The binder, a nanobody, covered a largely hydrophobic surface on a transglutaminase domain-containing protein from the DPANN group. The patch joined one face of a helix near the target's N-terminus to a strand and its flanking loops, with charged residues along the edge. Every structure and outcome described here was computed, and none was measured.

Target sequence: MEDKKLEEILPALNNLAKVLPECWGADTSSDPESWNMFNRCYGQCAVTALLVQDYCGGKIVNCTLEVPRWGEKGKSVSYYFNKIGNLEIDLTKHQFPEDTEVPKGVDKKKDFPTTRDYVLFYEPTAKRYELLKERVEKELAKL

Starting nanobody: QVQLVESGGGLVQPGRSLRLSCAASGYNISTDLVAWYRQAPGKQRELVASILVGDVTIYADSVKGRFTISRDNGKNTVYLQMNSLKPEDTAVYYCNVVLGDYWGQGTQVTVSS

Predicted complex (target, then binder):
Amino acid sequence: MEDKKLEEILPALNNLAKVLPECWGADTSSDPESWNMFNRCYGQCAVTALLVQDYCGGKIVNCTLEVPRWGEKGKSVSYYFNKIGNLEIDLTKHQFPEDTEVPKGVDKKKDFPTTRDYVLFYEPTAKRYELLKERVEKELAKL
Amino acid sequence: QVQLVESGGGLVQPGRSLRLSCAASGYNISTDLVAWYRQAPGKQRELVASILVGDVTIYADSVKGRFTISRDNGKNTVYLQMNSLKPEDTAVYYCNVVLGDYWGQGTQVTVSS
Repeated sequence: MEDKKLEEILPALNNLAKVLPECWGADTSSDPESWNMFNRCYGQCAVTALLVQDYCGGKIVNCTLEVPRWGEKGKSVSYYFNKIGNLEIDLTKHQFPEDTEVPKGVDKKKDFPTTRDYVLFYEPTAKRYELLKERVEKELAKL
Repeated sequence: QVQLVESGGGLVQPGRSLRLSCAASGYNISTDLVAWYRQAPGKQRELVASILVGDVTIYADSVKGRFTISRDNGKNTVYLQMNSLKPEDTAVYYCNVVLGDYWGQGTQVTVSS
């Protein structure tokens, strides 16, 4: 897949940012029970990174993210987003507190040719991705 | 008439901070994407950061974690907070409203010991 020019990438990302909140749901979240309308991108990082790659090209990257919590405990999560040229693209960061630091992303291929292939090998993620993709296609057509 | 006016540039030592502002008039930036670009002498202009609808932000990997783009729609202004500045950040910084294709005049940032 050829990378798109920057002049095409920014408007495309903006269109995704416009429609994604309407498309995210508990059924596209990796944690449906914690998903809610006030944190619509919760648990959506992998499926959203797949869609960004579909529309804008580039790579899917991963980091281990420390998430601040109320009280004395935090947790570490495997976090997916995108890299297009020199740009790191993260449309789901707002699921976390504003002061959350997201480290630079790297490939997470395991034994697969690409990070995309690795992410899609996990069937529940692949099913959530197809559902989200269908919704996004419908909403983008309305723009 | 649309105008974008950048301010906040200057000469600073490595490790210090600067805050750039881009004040717009004649155009409502809440309806557009706003980007900061930079261009060093002899280099191509590069995207540094952009702020999209819903205040979704994008950063070049060279500035992620050090720079923060933000927007105040009530003041029709976009900001670039630049922390932990390095000599490599030396450039003229331009703001751009992407869909409208308007540019500011640029503000010089020089990071030197």

Numbering runs sequentially along each chain and follows no antibody scheme. In the starting model, binder L33 (CDR1), L52 and V53 (CDR2), L99 (CDR3) and framework Y37 and L47 lay against the target helix, between L6 and K18. Binder V56, I58 and Y59 (CDR2), with framework D61 and K64, met the target stretch from K83 to L91. This design served as the first running best.

## Mutant 1: V98G

V98G, in CDR3, was disfavored by the calculation. The valine had only grazed target L10, and glycine made no lasting contact, although binder D32 gained a hydrogen bond to target N14. Glycine makes a backbone more flexible, so the valine may have mattered more for the shape of the loop than for direct contact.

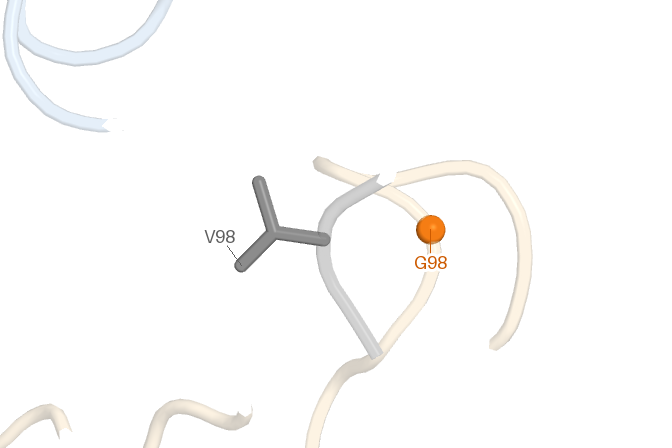
V98G, with the old binder laid onto the new pose and no target residue near enough to draw; close-ups show the old side chain in gray, the new in orange and target residues in blue. In every panel, a dashed line is a polar contact in that particular model; the description keeps to bonds found in a majority of the models.

## Mutant 2: V56I

The predicted effect of V56I, in CDR2, was positive. Both valine and isoleucine rested against target L91. Isoleucine keeps the branch near the backbone and adds a carbon, which plausibly covered this hydrophobic loop residue more fully. The mutant became the running best.

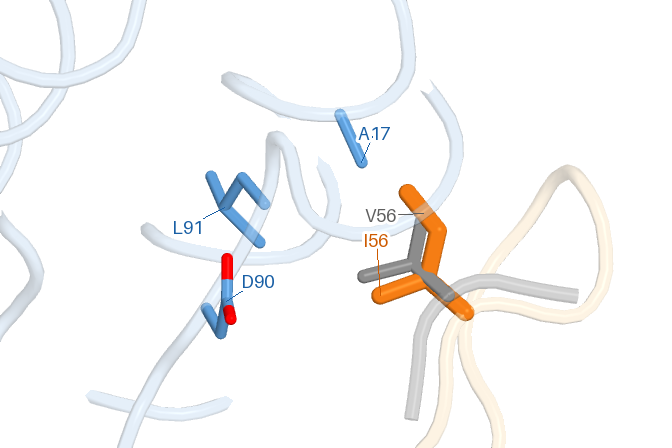
V56I beside target A17, D90 and L91.

## Mutant 3: L52W

L52W scored far below the running best. The CDR2 leucine had sat against L13 and N14 of the target helix, whereas with tryptophan the complex could not be modelled with confidence. The rigid double ring was probably too large for the space, and leucine stayed.

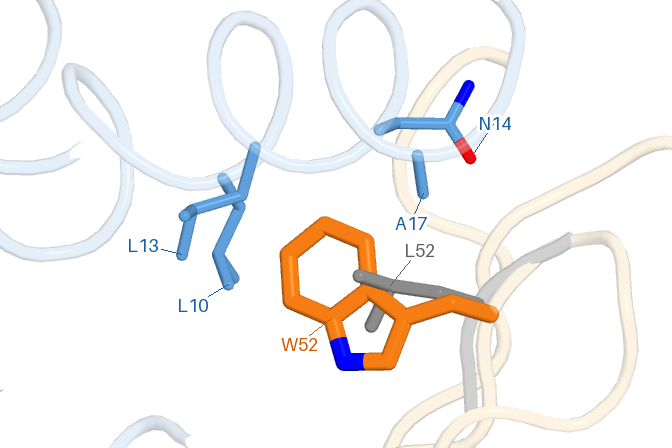
L52W with target L10, L13, N14 and A17.

## Mutant 4: I58Y

I58Y was predicted to be very harmful. Isoleucine had made hydrophobic contact with L87 and I89 on the target strand, and the tyrosine mutant yielded no reliable binding arrangement. A long aromatic side chain with a polar tip may have fitted poorly among these aliphatic residues.

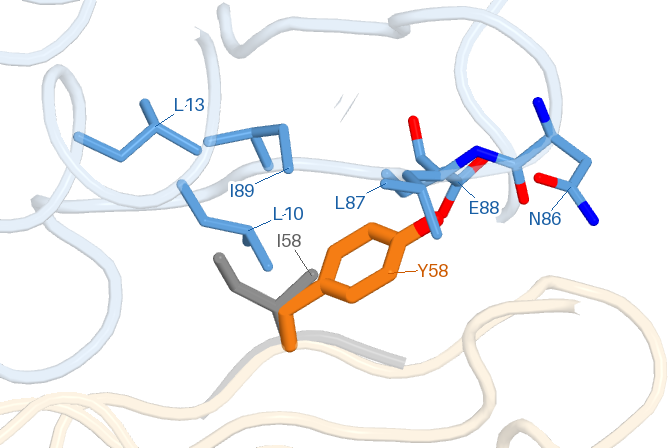
I58Y, laid onto the earlier design's pose, with target L10, L13, N86, L87, E88 and I89.

## Mutant 5: T57P

The calculation favored T57P. Neither threonine nor proline kept a steady contact with the target, so the contacts did not explain the gain. Proline restricts the backbone and may have steadied the CDR2 segment between binder I56 and I58, both of which touched the target. The running best now carried V56I+T57P.

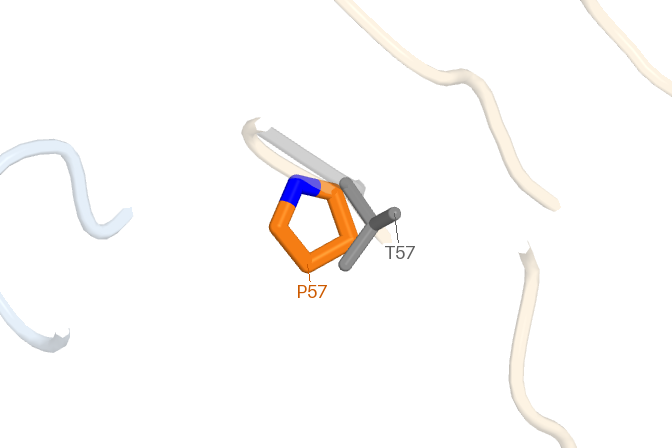
T57P, with no target residue close enough to draw.

## Mutant 6: D32E

D32E, in CDR1, left predicted affinity about the same. Aspartate had no persistent partner on the target, and glutamate, with the same charge and a longer reach, found none either. The replacement was not carried forward.

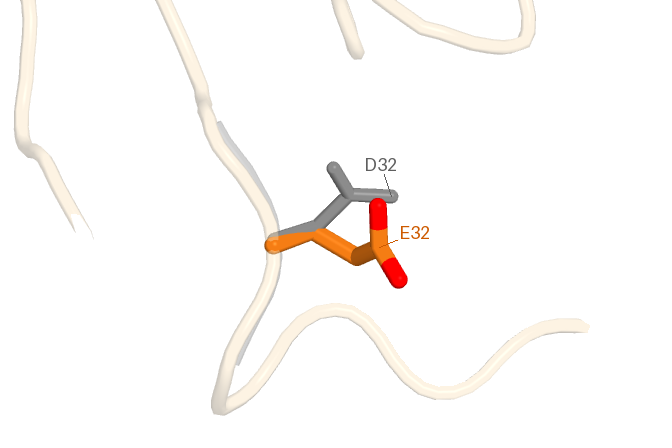
D32E, with no target residue within drawing range.

## Mutant 7: I58L

With I58L, predicted affinity was lower. In the current running best, the isoleucine touched both target L13 on the helix and I89 on the strand, while leucine kept only I89. The two side chains are isomers, which suggested that the site depended on shape, including where the chain branched, as well as on hydrophobicity.

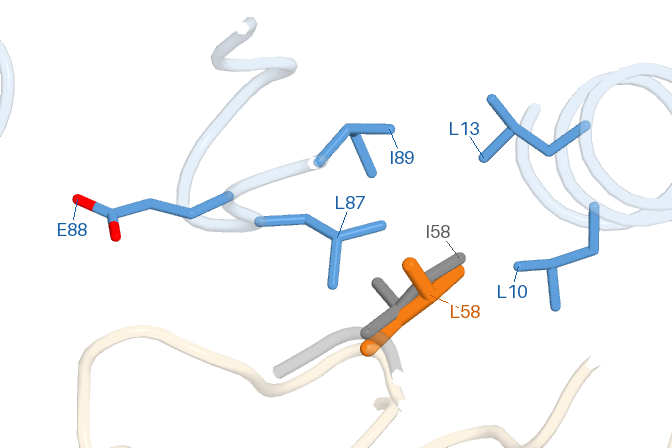
I58L among target L10, L13, L87, E88 and I89.

## Mutant 8: S50G

S50G, in CDR2, was predicted to be harmless, though no improvement. The serine's faint contact with target L10 disappeared, as did the contact between binder L33 and target P11. Neither appeared to contribute much, and the running best kept its serine.

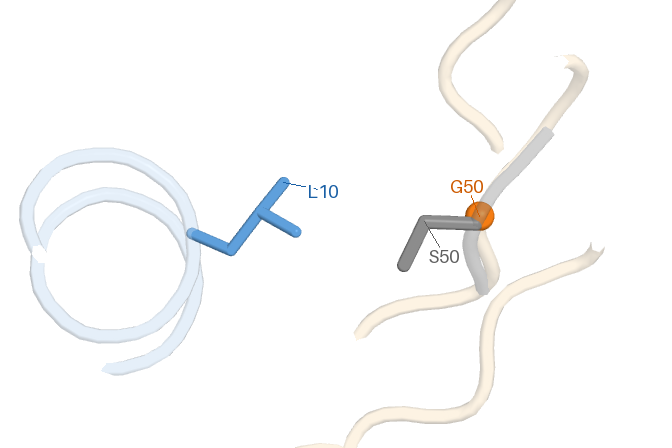
S50G next to target L10.

## Mutant 9: V98L

V98L scored below the running best. Leucine packed against target L10 and P11, which valine had only brushed, but binder L33 and L99 both lost touch with P11. More contact at one position therefore did not make a better design. With glycine also disfavored, valine's compact, branched shape seemed the best of those tried for supporting its surroundings.

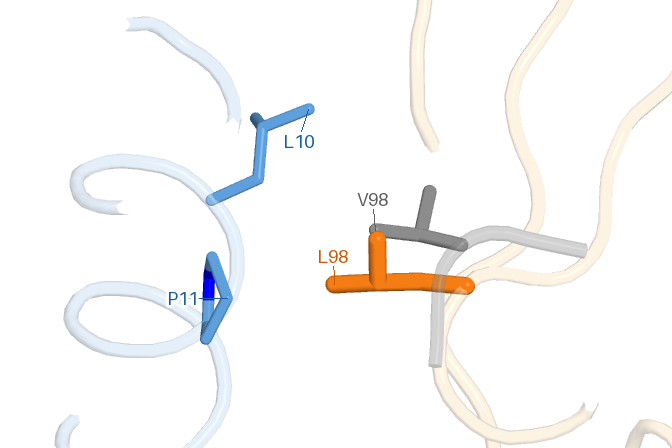
V98L against target L10 and P11.

## Mutant 10: L33F

The predicted effect of L33F was strongly negative. Phenylalanine reached the same target residues as leucine, namely L10, P11 and N14. Elsewhere, however, binder L52 lost target A17 and binder L99 lost target P11. The flat ring may have sat poorly on the helix and disturbed how neighboring side chains met it.

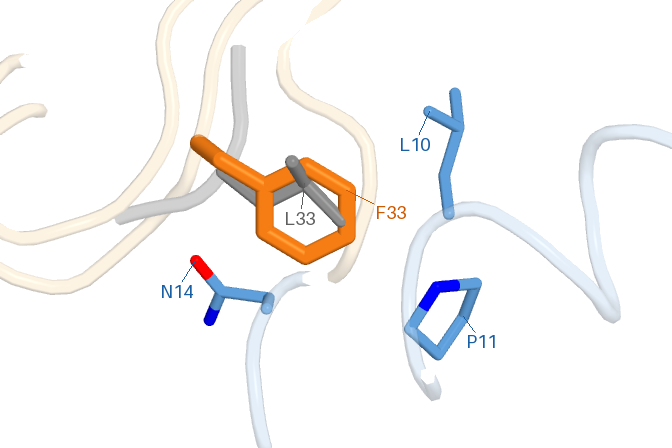
L33F with target L10, P11 and N14.

## Mutant 11: L99M

L99M scored about level with the running best. The CDR3 leucine had leaned on target P11, and the more flexible methionine held no steady contact. Since that loss had no clear cost, the contact looked peripheral. Leucine was retained.

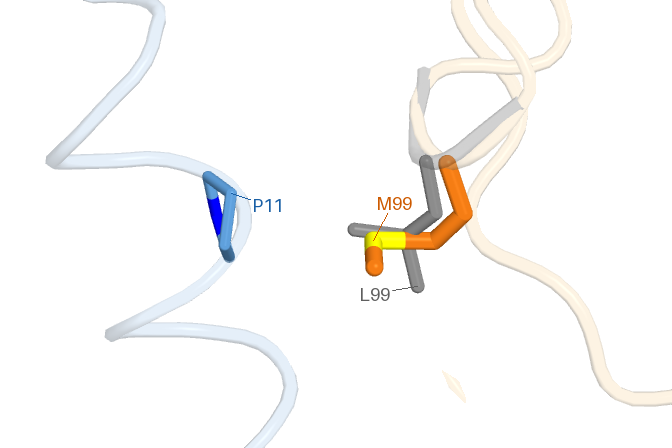
L99M near target P11.

## Mutant 12: S50N

S50N was strongly disfavored by the calculation. Asparagine pressed against target L10, where serine had hardly reached. Binder I58 gained target L87 and binder L33 lost target P11, but the latter had also happened harmlessly with glycine. A likelier cause was the larger polar amide crowding a leucine, which offers no side-chain hydrogen bonds to repay the loss of water.

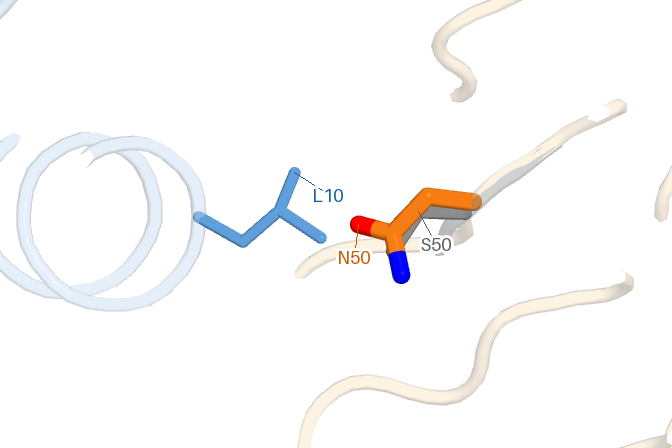
S50N beside target L10.

## Mutant 13: L33H

Predicted affinity was far lower with L33H. Leucine had covered target L10, P11 and N14, but no trustworthy pose emerged for histidine. Both a polar ring and a nonpolar one had now fared badly here, so ring shape was a more plausible shared problem than polarity.

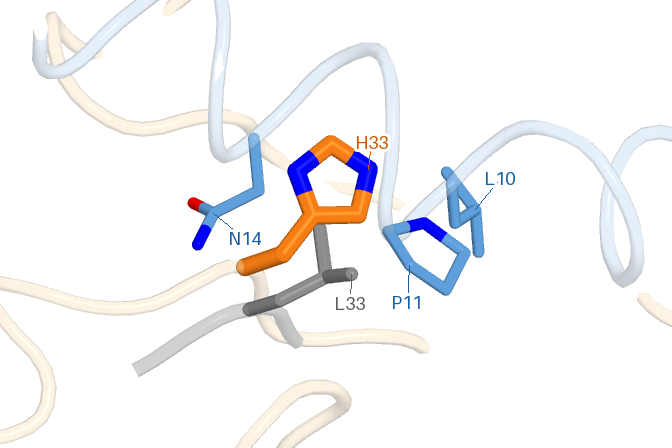
L33H with target L10, P11 and N14.

## Mutant 14: I58M

I58M scored far below the running best. Methionine preserved the isoleucine's contacts with target L13 and I89, yet binder L33 lost target P11 and binder L47 lost target L10. The longer, unbranched chain may have shifted how the nanobody sat on the helix. Together with tyrosine and leucine, this pointed to a close fit around isoleucine.

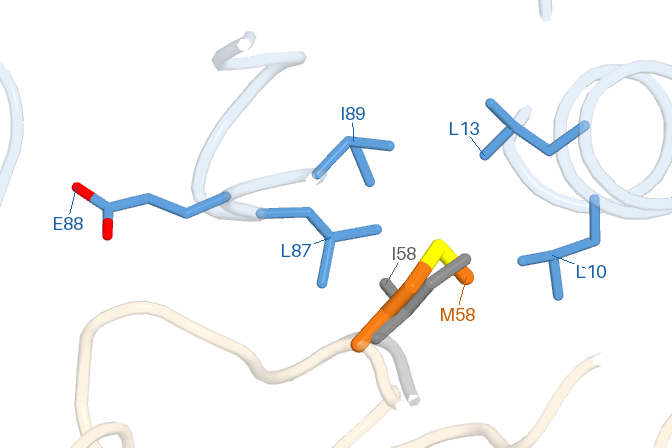
I58M among target L10, L13, L87, E88 and I89.

## Mutant 15: Y59R

The predicted effect of Y59R was roughly neutral. Tyrosine had formed a backbone-to-backbone hydrogen bond with target E88, while arginine only skimmed target N86, L87 and E88. No salt bridge appeared, despite the nearby glutamate. The contacts did not explain why the hydrogen bond could go without a cost, and tyrosine was kept.

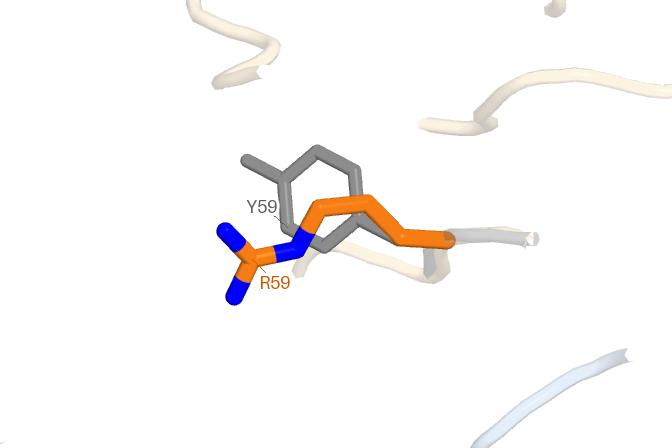
Y59R, with no target residue near enough to draw.

## Mutant 16: L52I

L52I was predicted to be harmful. Isoleucine touched target L13, N14 and A17 just as leucine had, and binder I58 even gained target L87, so the contacts gave no clear reason. Branching closer to the backbone may have matched the helix less well. Like the tryptophan result, this suggested a site sensitive to side-chain shape.

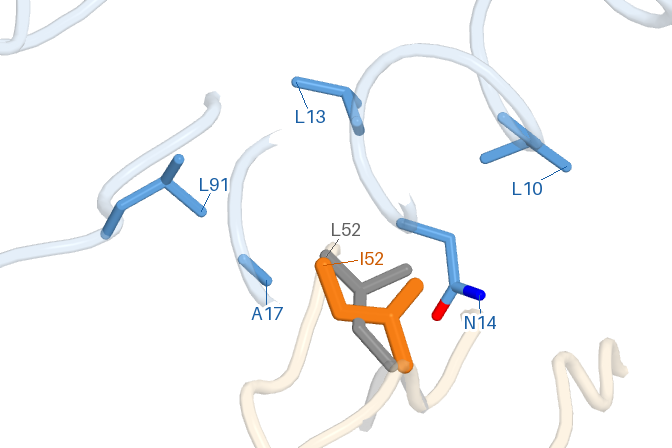
L52I with target L10, L13, N14, A17 and L91.

## Mutant 17: V53L

The predicted effect of V53L was large and negative. Valine had packed against target N14, A17 and K18, and made a hydrogen bond to N14 involving the backbone. Leucine kept that bond and the packing with N14 but lost A17 and K18, while binder L33 lost target P11. The longer side chain probably could not settle into the spot that valine occupied.

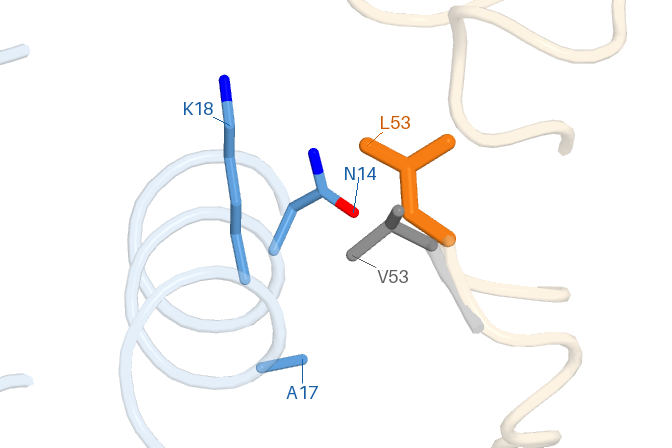
V53L with target N14, A17 and K18.

## The best design

The best design overall carried V56I+T57P. It scored far above the starting nanobody, and its interface was predicted with confidence.

Final sequence: QVQLVESGGGLVQPGRSLRLSCAASGYNISTDLVAWYRQAPGKQRELVASILVGDIPIYADSVKGRFTISRDNGKNTVYLQMNSLKPEDTAVYYCNVVLGDYWGQGTQVTVSS

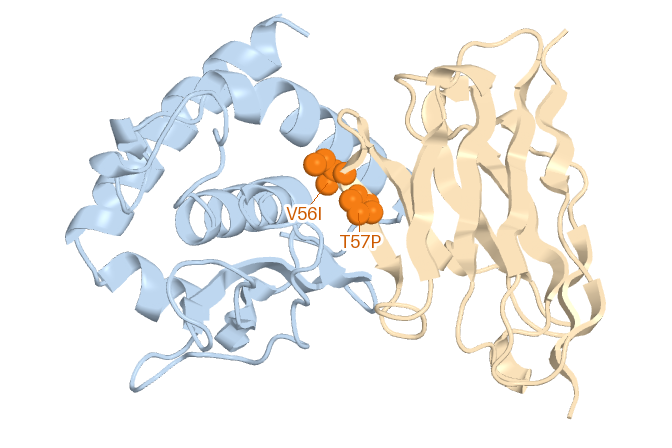
The whole final complex, with the target in pale blue, the binder in pale orange and the side chains that differ from the start as orange spheres.

## What this target wanted from a binder

The predictions favored closely fitted aliphatic side chains at the center of the interface. These were binder L33 on target L10, P11 and N14; L52 on target L13, N14 and A17; V53 on target N14, A17 and K18; and I58 between target L13 and I89. Beside them, the calculation preferred isoleucine to valine at binder position 56, against target L91, and proline to threonine at 57, perhaps for its rigidity. Position 50 tolerated the small serine or glycine, and position 98 did best with valine.

In the final model, binder L47 also packed against target L6, L10 and L87, while salt bridges joined binder D61 to target K83 and binder K64 to target E88. These positions were never varied, so their importance remained untested. Binder positions 32, 59 and 99 each accepted a replacement with little predicted change.

The predictions argued against rings at binder positions 33, 52 and 58, asparagine at 50, leucine at 53, and glycine or leucine at 98. Even conservative exchanges among leucine, isoleucine and methionine were disfavored where tried at 52 and 58, suggesting that this surface rewarded the exact shape of a hydrophobic side chain more than added bulk.